# A minibinder on the surface of acyl carrier protein

Let's begin with the surface our binder covers. On this acyl carrier protein from the Pseudomonas syringae group, two helical stretches and neighbouring loops form a patch rich in methionine and proline, with polar and charged side chains alongside.

Here is the target: MNREAIKQKVFDALGIILVDKSVIDEGATFSELFLEDDDVENLFISLEEAFDLTFPRPIKQQAIDNASEFSLHMIVELVVMMGKETQSREEKDEKRKRKPGLQH

And here is our 93-residue starting binder: SKPRAQRKINQAYSIVLDTFALRSPDDDKERAELRVLYDRLEAVDNGFNEEFADPGYNDEGLAESFAQQAVSIGKEMQVVFEKVKALAAARAN

In silico complex, binder last:
């Protein structure tokens, strides 16, 4: 999954949680989005489900403890790094009519 | 000690997050390096939690071993952070 698709899924998950979705921007911090601790926990639950990932507890705790410095961009980058490059079915290197430009 | 090991693990995770805060484009090589270090950190974190799951269990030498592994990983992560920081600074103008 590419970075823009990941970003869009993060924004979609956040849009379900937020009262005012017009302020969603990649540079926004959790404080600027007015996320309470429960909102942050729910966001991580949604993202773990959407991306089939498990975020380490220390990372989730830092998002709660440092909400003024924890941005949506950092979440997107974390998901990009933790992702398996969609290799959930890549065991067989299917020819690919298809894999146009996967760069990693 | 167990508190020291936990602190060093947390500090290494913080370096990962600080690296992402830099918003550096064109850092694919650095991200691959960070991913390898992140996987190692996660293994140390998981092993630490497994070995010390019983809050009454204390093995000072083992706890220090986890602390030193986290410190070593964090030092390598700091090098990656500095590379990304330099890339971000070069792209600022």
């Amino acid at each position: 999954m590419n970075r823009e698709a990941i970003k869009q899924k993060v924004f979609d998950a956040l849009g379900i949680i937020l009262v005012d979705k017009s302020v969603i921007d990649e540079g926004a911090t959790f404080s600027e989005l007015f996320l309470e601790d429960d909102d942050v926990e729910n966001l991580f639950i949604s993202l773990e489900e959407a991306f089939d990932l498990t975020f380490p507890r220390p990372i989730k705790q830092q998002a709660i403890d440092n909400a003024s410095e924890f941005s949506l961009h950092m979440i997107v980058e974390l998901v990009v790094m933790m992702g398996k490059e969609t290799q959930s079915r890549e065991e067989k290197d299917e020819k690919r009519k298809r894999k146009p430009g996967l760069q990693h | 000690s167990k508190p020291r090991a936990q602190r060093k693990i947390n500090q290494a995770y913080s370096i990962v997050l600080d690296t992402f805060a830099l918003r550096s484009p064109d850092d694919d090589k650095e991200r691959a390096e960070l991913r390898v270090l992140y996987d190692r950190l996660e293994a140390v974190d998981n092993g630490f939690n497994e070995e010390f799951a019983d809050p009454g269990y204390n093995d000072e030498g083992l706890a220090e071993s986890f602390a030193q592994q986290a410190v070593s990983i964090g030092k390598e992560m700091q090098v990656v952070f500095e590379k990304v920081k330099a890339l971000a600074a070069a792209r600022a103008n």

The binder's first helix runs across target P56, P58, I59 and M74, while its second covers target M81 and M82. Every structure and every change in binding here comes from prediction, not measurement. We compare each variant with the baseline, the best design so far. Residues belong to the binder unless labelled as the target's.

## 1. P3R

P3, early in helix 1, has no lasting contact with the target. With arginine there, predicted binding is about the same. R3 makes no lasting contact either, which probably explains why, and we keep the starting design.

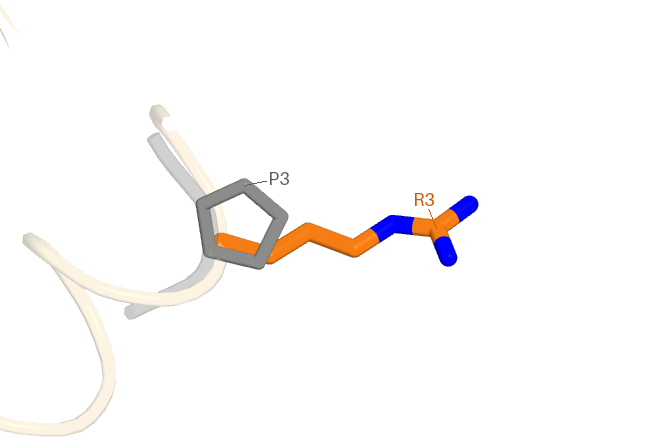
P3R, with the old side chain gray and the new one orange; target residues, blue in close-ups, are too distant to appear. In every panel, a dashed line is a polar contact in that particular model; the description keeps to bonds found in a majority of the models.

## 2. L87A

L87, in helix 3, also lies outside the interface. Shortening it to alanine leaves predicted binding essentially unchanged. The alanine likewise stays clear of the target, and the baseline stands.

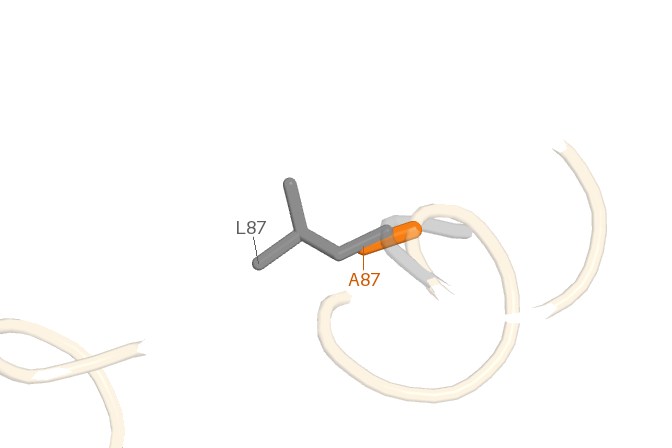
L87A, with the old binder laid onto the new pose and no target residue near enough to draw.

## 3. N10D and F20L

In helix 1, N10 makes a backbone hydrogen bond to target Q62. F20 makes one to target H73 and rests on target M74, E77, L78 and M81. The variant is predicted to bind better and becomes the baseline.

D10 now lies against target P58, while L20 keeps the phenylalanine's partners except target M74. Leucine may fit this patch more comfortably than a ring, but we cannot separate the two edits.

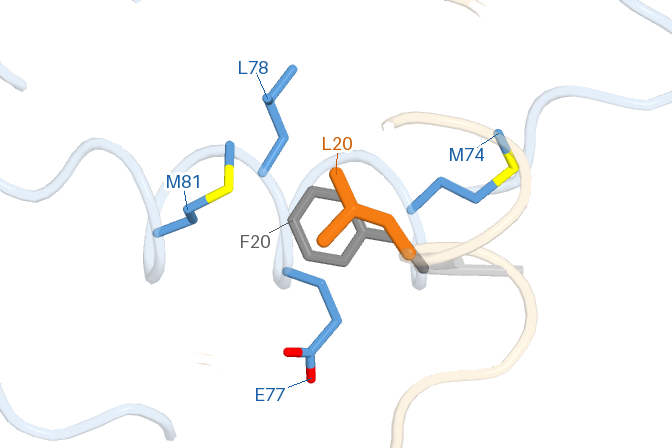
F20L beside target M74, E77, L78 and M81.

## 4. R23P and Y38R

Loop residue R23 forms a salt bridge with target E77, and Y38, in helix 2, covers target M81 and M82. Predicted binding is far weaker, so we keep neither edit.

No reliable pose emerges, leaving only general chemistry to guide us. Proline may distort the loop, and arginine would bring a charge onto nonpolar methionines.

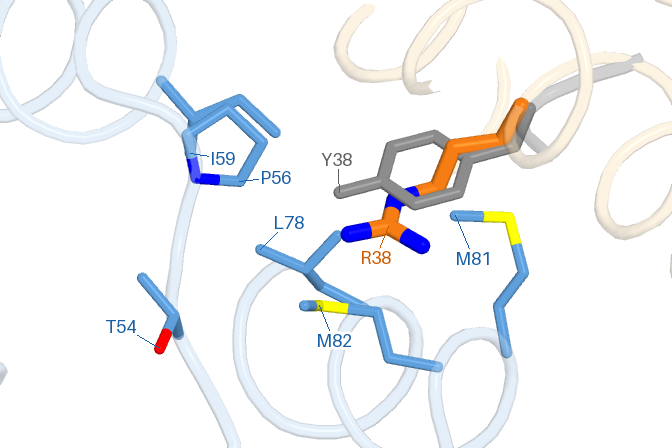
Y38R laid onto the earlier design's pose, near target P56, I59, M81 and M82.

## 5. S14H and D45R

S14, in helix 1, grazes target Q62, and D45, in helix 2, just reaches target P56 and P58. This variant is predicted to bind about as well as the baseline, which stays.

H14 hydrogen-bonds to target Q62, and R45 lies against both prolines. Added contact need not help, perhaps because these polar side chains give up water to make it.

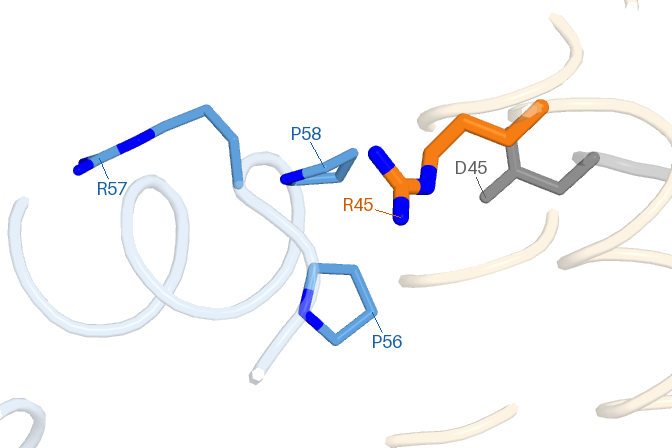
D45R beside target P56, R57 and P58.

## 6. L34I

L34, in helix 2, leans on target M81. Isoleucine makes no appreciable difference to predicted binding, and we retain leucine. I34 only brushes that methionine, suggesting some tolerance in the packing here.

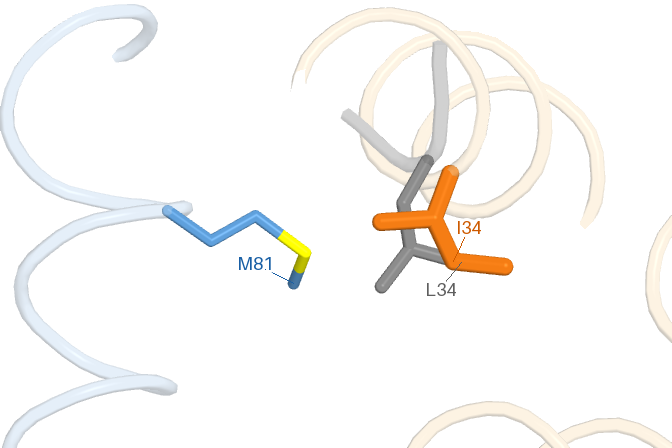
L34I next to target M81.

## 7. L20F and R23Y

L20 touches target E77, L78 and M81 and bonds through its backbone to target H73, while R23 pairs with target E77. The variant is a far poorer predicted binder and is set aside.

F20 regains target M74, the salt bridge disappears, and the backbone bond to target H73 passes to Y23. Two nearby rings may crowd each other, though the contacts don't explain so large a drop.

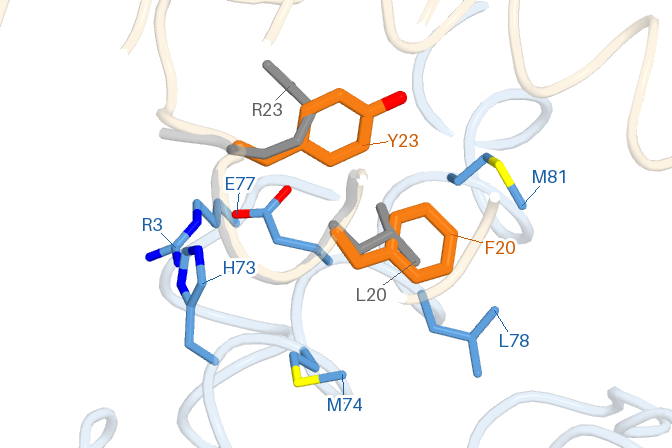
L20F and R23Y among target H73, M74, E77, L78 and M81.

## 8. A21Y and P25L

A21, in helix 1, sits against target M74, while loop residue P25 has no regular partner. Predicted binding is weaker, and the baseline holds.

Y21 still touches only that methionine, and L25 gains no lasting contact. The contacts leave the cause open: tyrosine may be too bulky, or the loop may benefit from proline's stiffness.

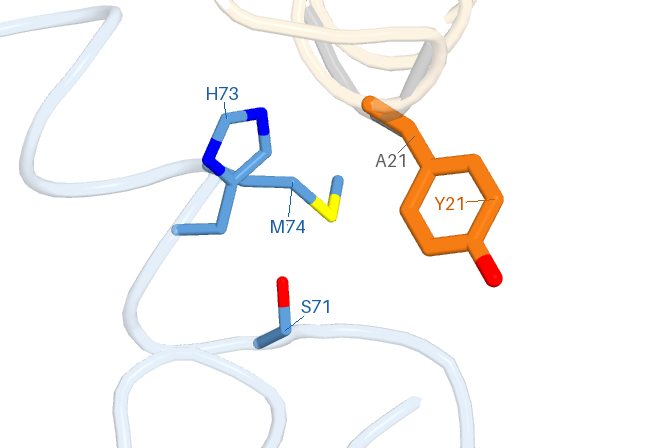
A21Y near target S71, H73 and M74.

## 9. L17S and D45F

L17, in helix 1, nestles among target I59, Q62, F70 and M74, whereas D45 skims target P56 and P58. This pair is predicted to bind far worse and is dropped.

The binder cannot be placed with confidence. Putting small, polar serine into a largely hydrophobic pocket is the likelier cause, although F45 may contribute.

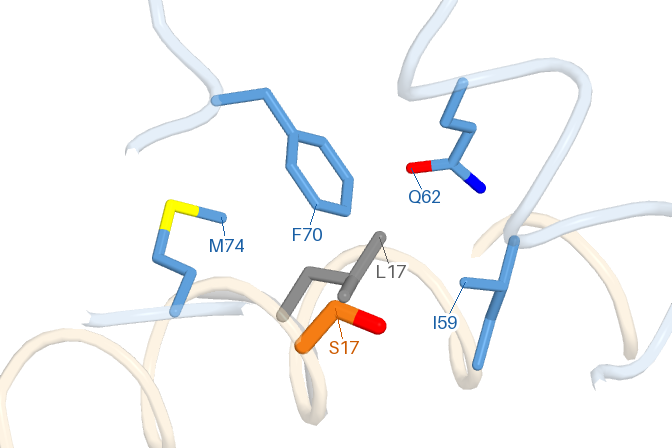
L17S laid onto the earlier design's pose, with target I59, Q62, F70 and M74.

## 10. Y13I and D45F

Y13, in helix 1, spans target P56, P58 and I59, and D45 lightly touches the same prolines. We get a poorer predicted binder and keep the baseline.

I13 misses target P56, and F45 meets target P58. Elsewhere, L17 loses target I59 and M74, and Y38 loses target M82. The ring at position 13 may help seat its neighbours, though neither edit is isolated.

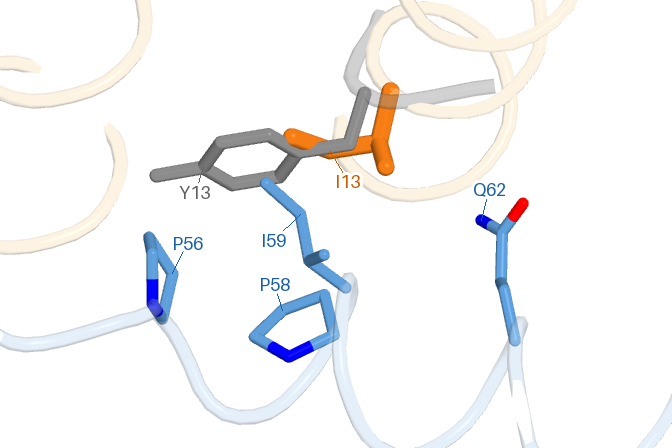
Y13I facing target P56, P58, I59 and Q62.

## 11. Y13L and R35M

Y13 covers the target's prolines, while R35, in helix 2, lies on target M81 and hydrogen-bonds to its backbone. With both replaced, predicted binding is far weaker, and neither edit stays.

L13 loses target P56, and M35 keeps the packing without the hydrogen bond. Methionine's side chain cannot donate to a backbone carbonyl, and both losses plausibly matter.

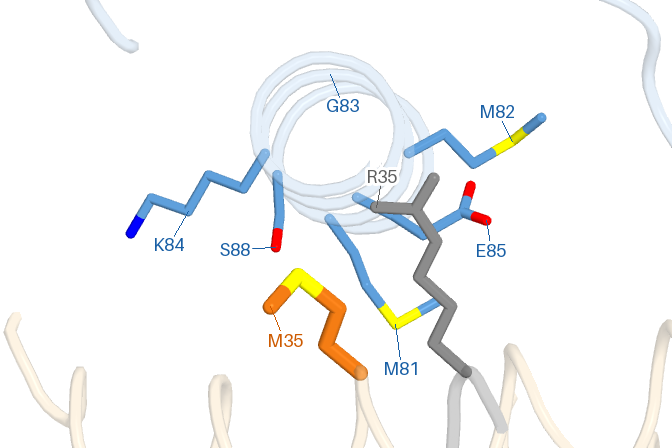
R35M beside target M81, M82, G83 and K84.

## 12. Y13M and L34I

Here we replace Y13, over target P56, P58 and I59, along with L34, on target M81. The variant is predicted to bind worse, so the baseline remains.

The pose shifts, and D10 gains a salt bridge to target R57. I34 still meets target M81, but M13 misses target P56. Since L34I alone changes little, suspicion falls on Y13M. All three replacements for Y13 lose that proline, suggesting that a flat ring suits this spot.

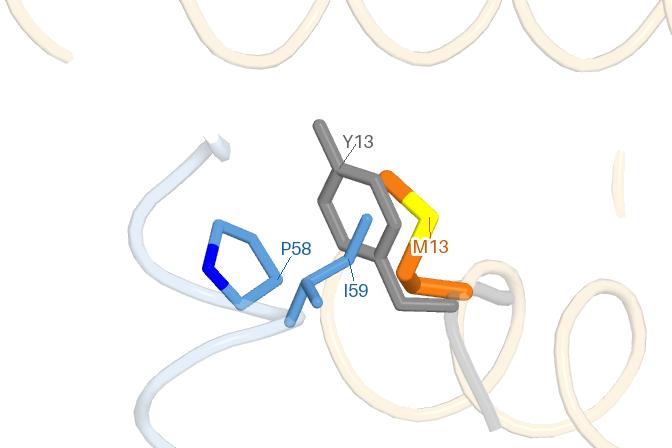
Y13M near target P58 and I59, with the old binder laid onto the new pose.

## 13. L17W and Y38V

L17 occupies the pocket around target F70, and Y38 rests across target M81 and M82. Predicted binding comes out weaker, and we discard both edits.

W17 reaches additionally to target I75 and L78 and hydrogen-bonds to the backbone of target I59. V38 loses target M82, although R35 gains a bond to that residue's backbone. Valine may be too short, or tryptophan may overfill the pocket.

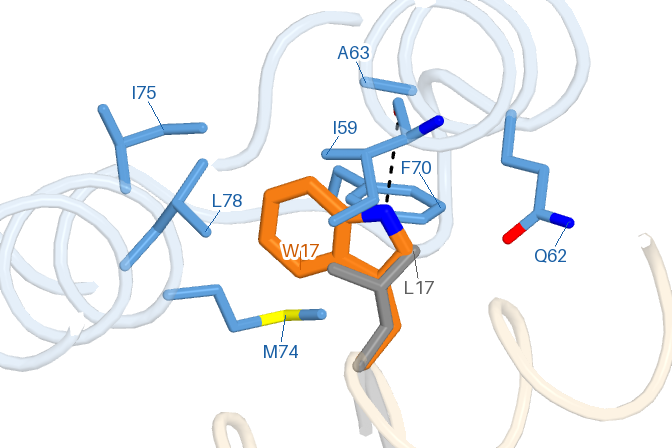
L17W among target I59, Q62, F70, M74, I75 and L78.

## 14. R35M and Y38D

R35 bonds to the backbone of target M81, and Y38 covers target M81 and M82. The result is a poorer predicted binder, which we leave behind.

M35 touches target M81 and K84 without the hydrogen bond. D38 loses target M82, and both D38 and D39 sit near target E85. Charge repulsion probably adds to the lost contacts.

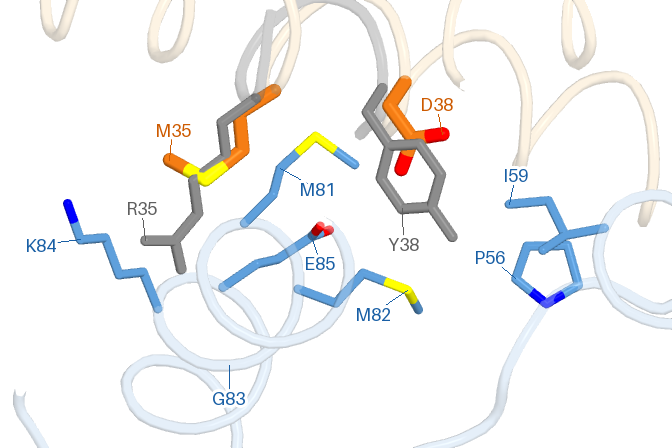
R35M and Y38D near target M81, M82, K84 and E85.

## 15. R23M

R23 lies against target E77 and forms a salt bridge with it. With methionine there, predicted binding is stronger, and this becomes the baseline.

M23 keeps the packing and makes a backbone hydrogen bond to target H73. Helix 2 also gains contacts: R31 with target M81, R35 with the backbone of target M82, and Y38 with target I59. A flexible, uncharged side chain may let the binder settle closer.

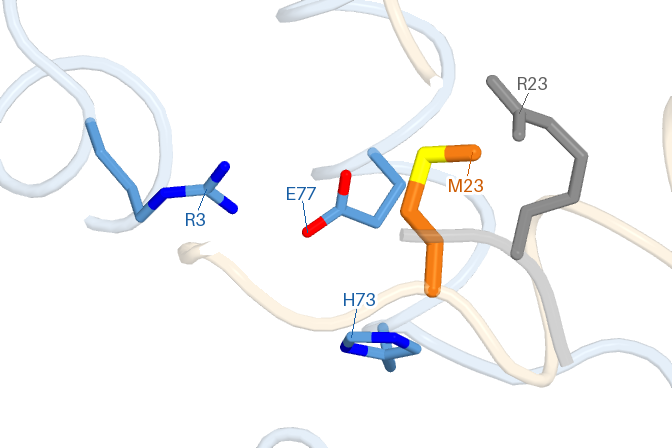
R23M beside target R3, H73 and E77.

## 16. R31N

R31, in helix 2, forms a salt bridge with target E77 and lies along target V80 and M81, close to the like charge of target R3. The asparagine variant is predicted to bind worse, so arginine stays.

N31 keeps only target M81. L20 and R35 lose their hydrogen bonds to target H73 and M82, respectively, and M23 leaves target E77. Arginine's reach and charge pairing apparently outweigh the nearby repulsion.

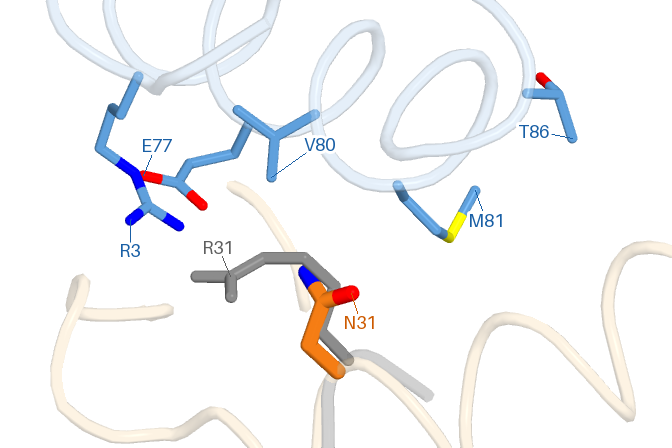
R31N with target R3, E77, V80 and M81.

## What this target wants

The best design, variant 15, carries N10D, F20L and R23M. It is predicted to bind far better than the start, with a confidently modelled interface.

Here is its sequence: SKPRAQRKIDQAYSIVLDTLALMSPDDDKERAELRVLYDRLEAVDNGFNEEFADPGYNDEGLAESFAQQAVSIGKEMQVVFEKVKALAAARAN

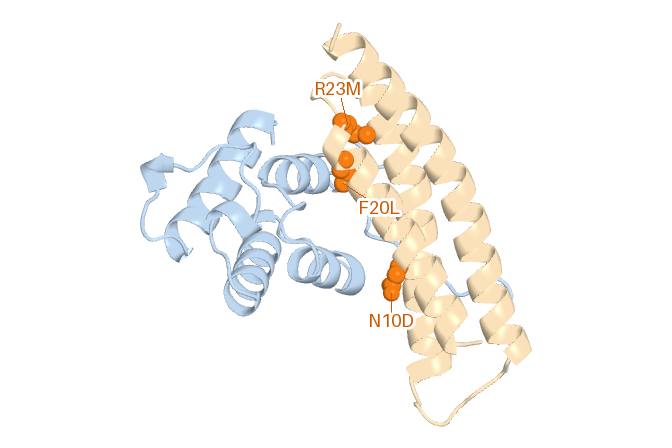
The final complex, with the target pale blue, the binder pale orange and side chains that differ from the start as orange spheres.

The predictions favor a hydrophobic centre: an aromatic ring at 13 over the target's prolines, leucine at 17 beside target F70 and M74, and tyrosine at 38 across target M81 and M82. They also favor leucine at 20 together with aspartate at 10, and arginine at 35 to bond with the target's backbone. These preferences come from paired edits, so hold them loosely.

Single edits speak more directly, favoring methionine over arginine at 23 and a long, positive side chain at 31 facing target E77. Position 34 accepts leucine or isoleucine. The predictions argue against polar or charged replacements in the hydrophobic centre, added acid near target E85, and rings at both 20 and 23.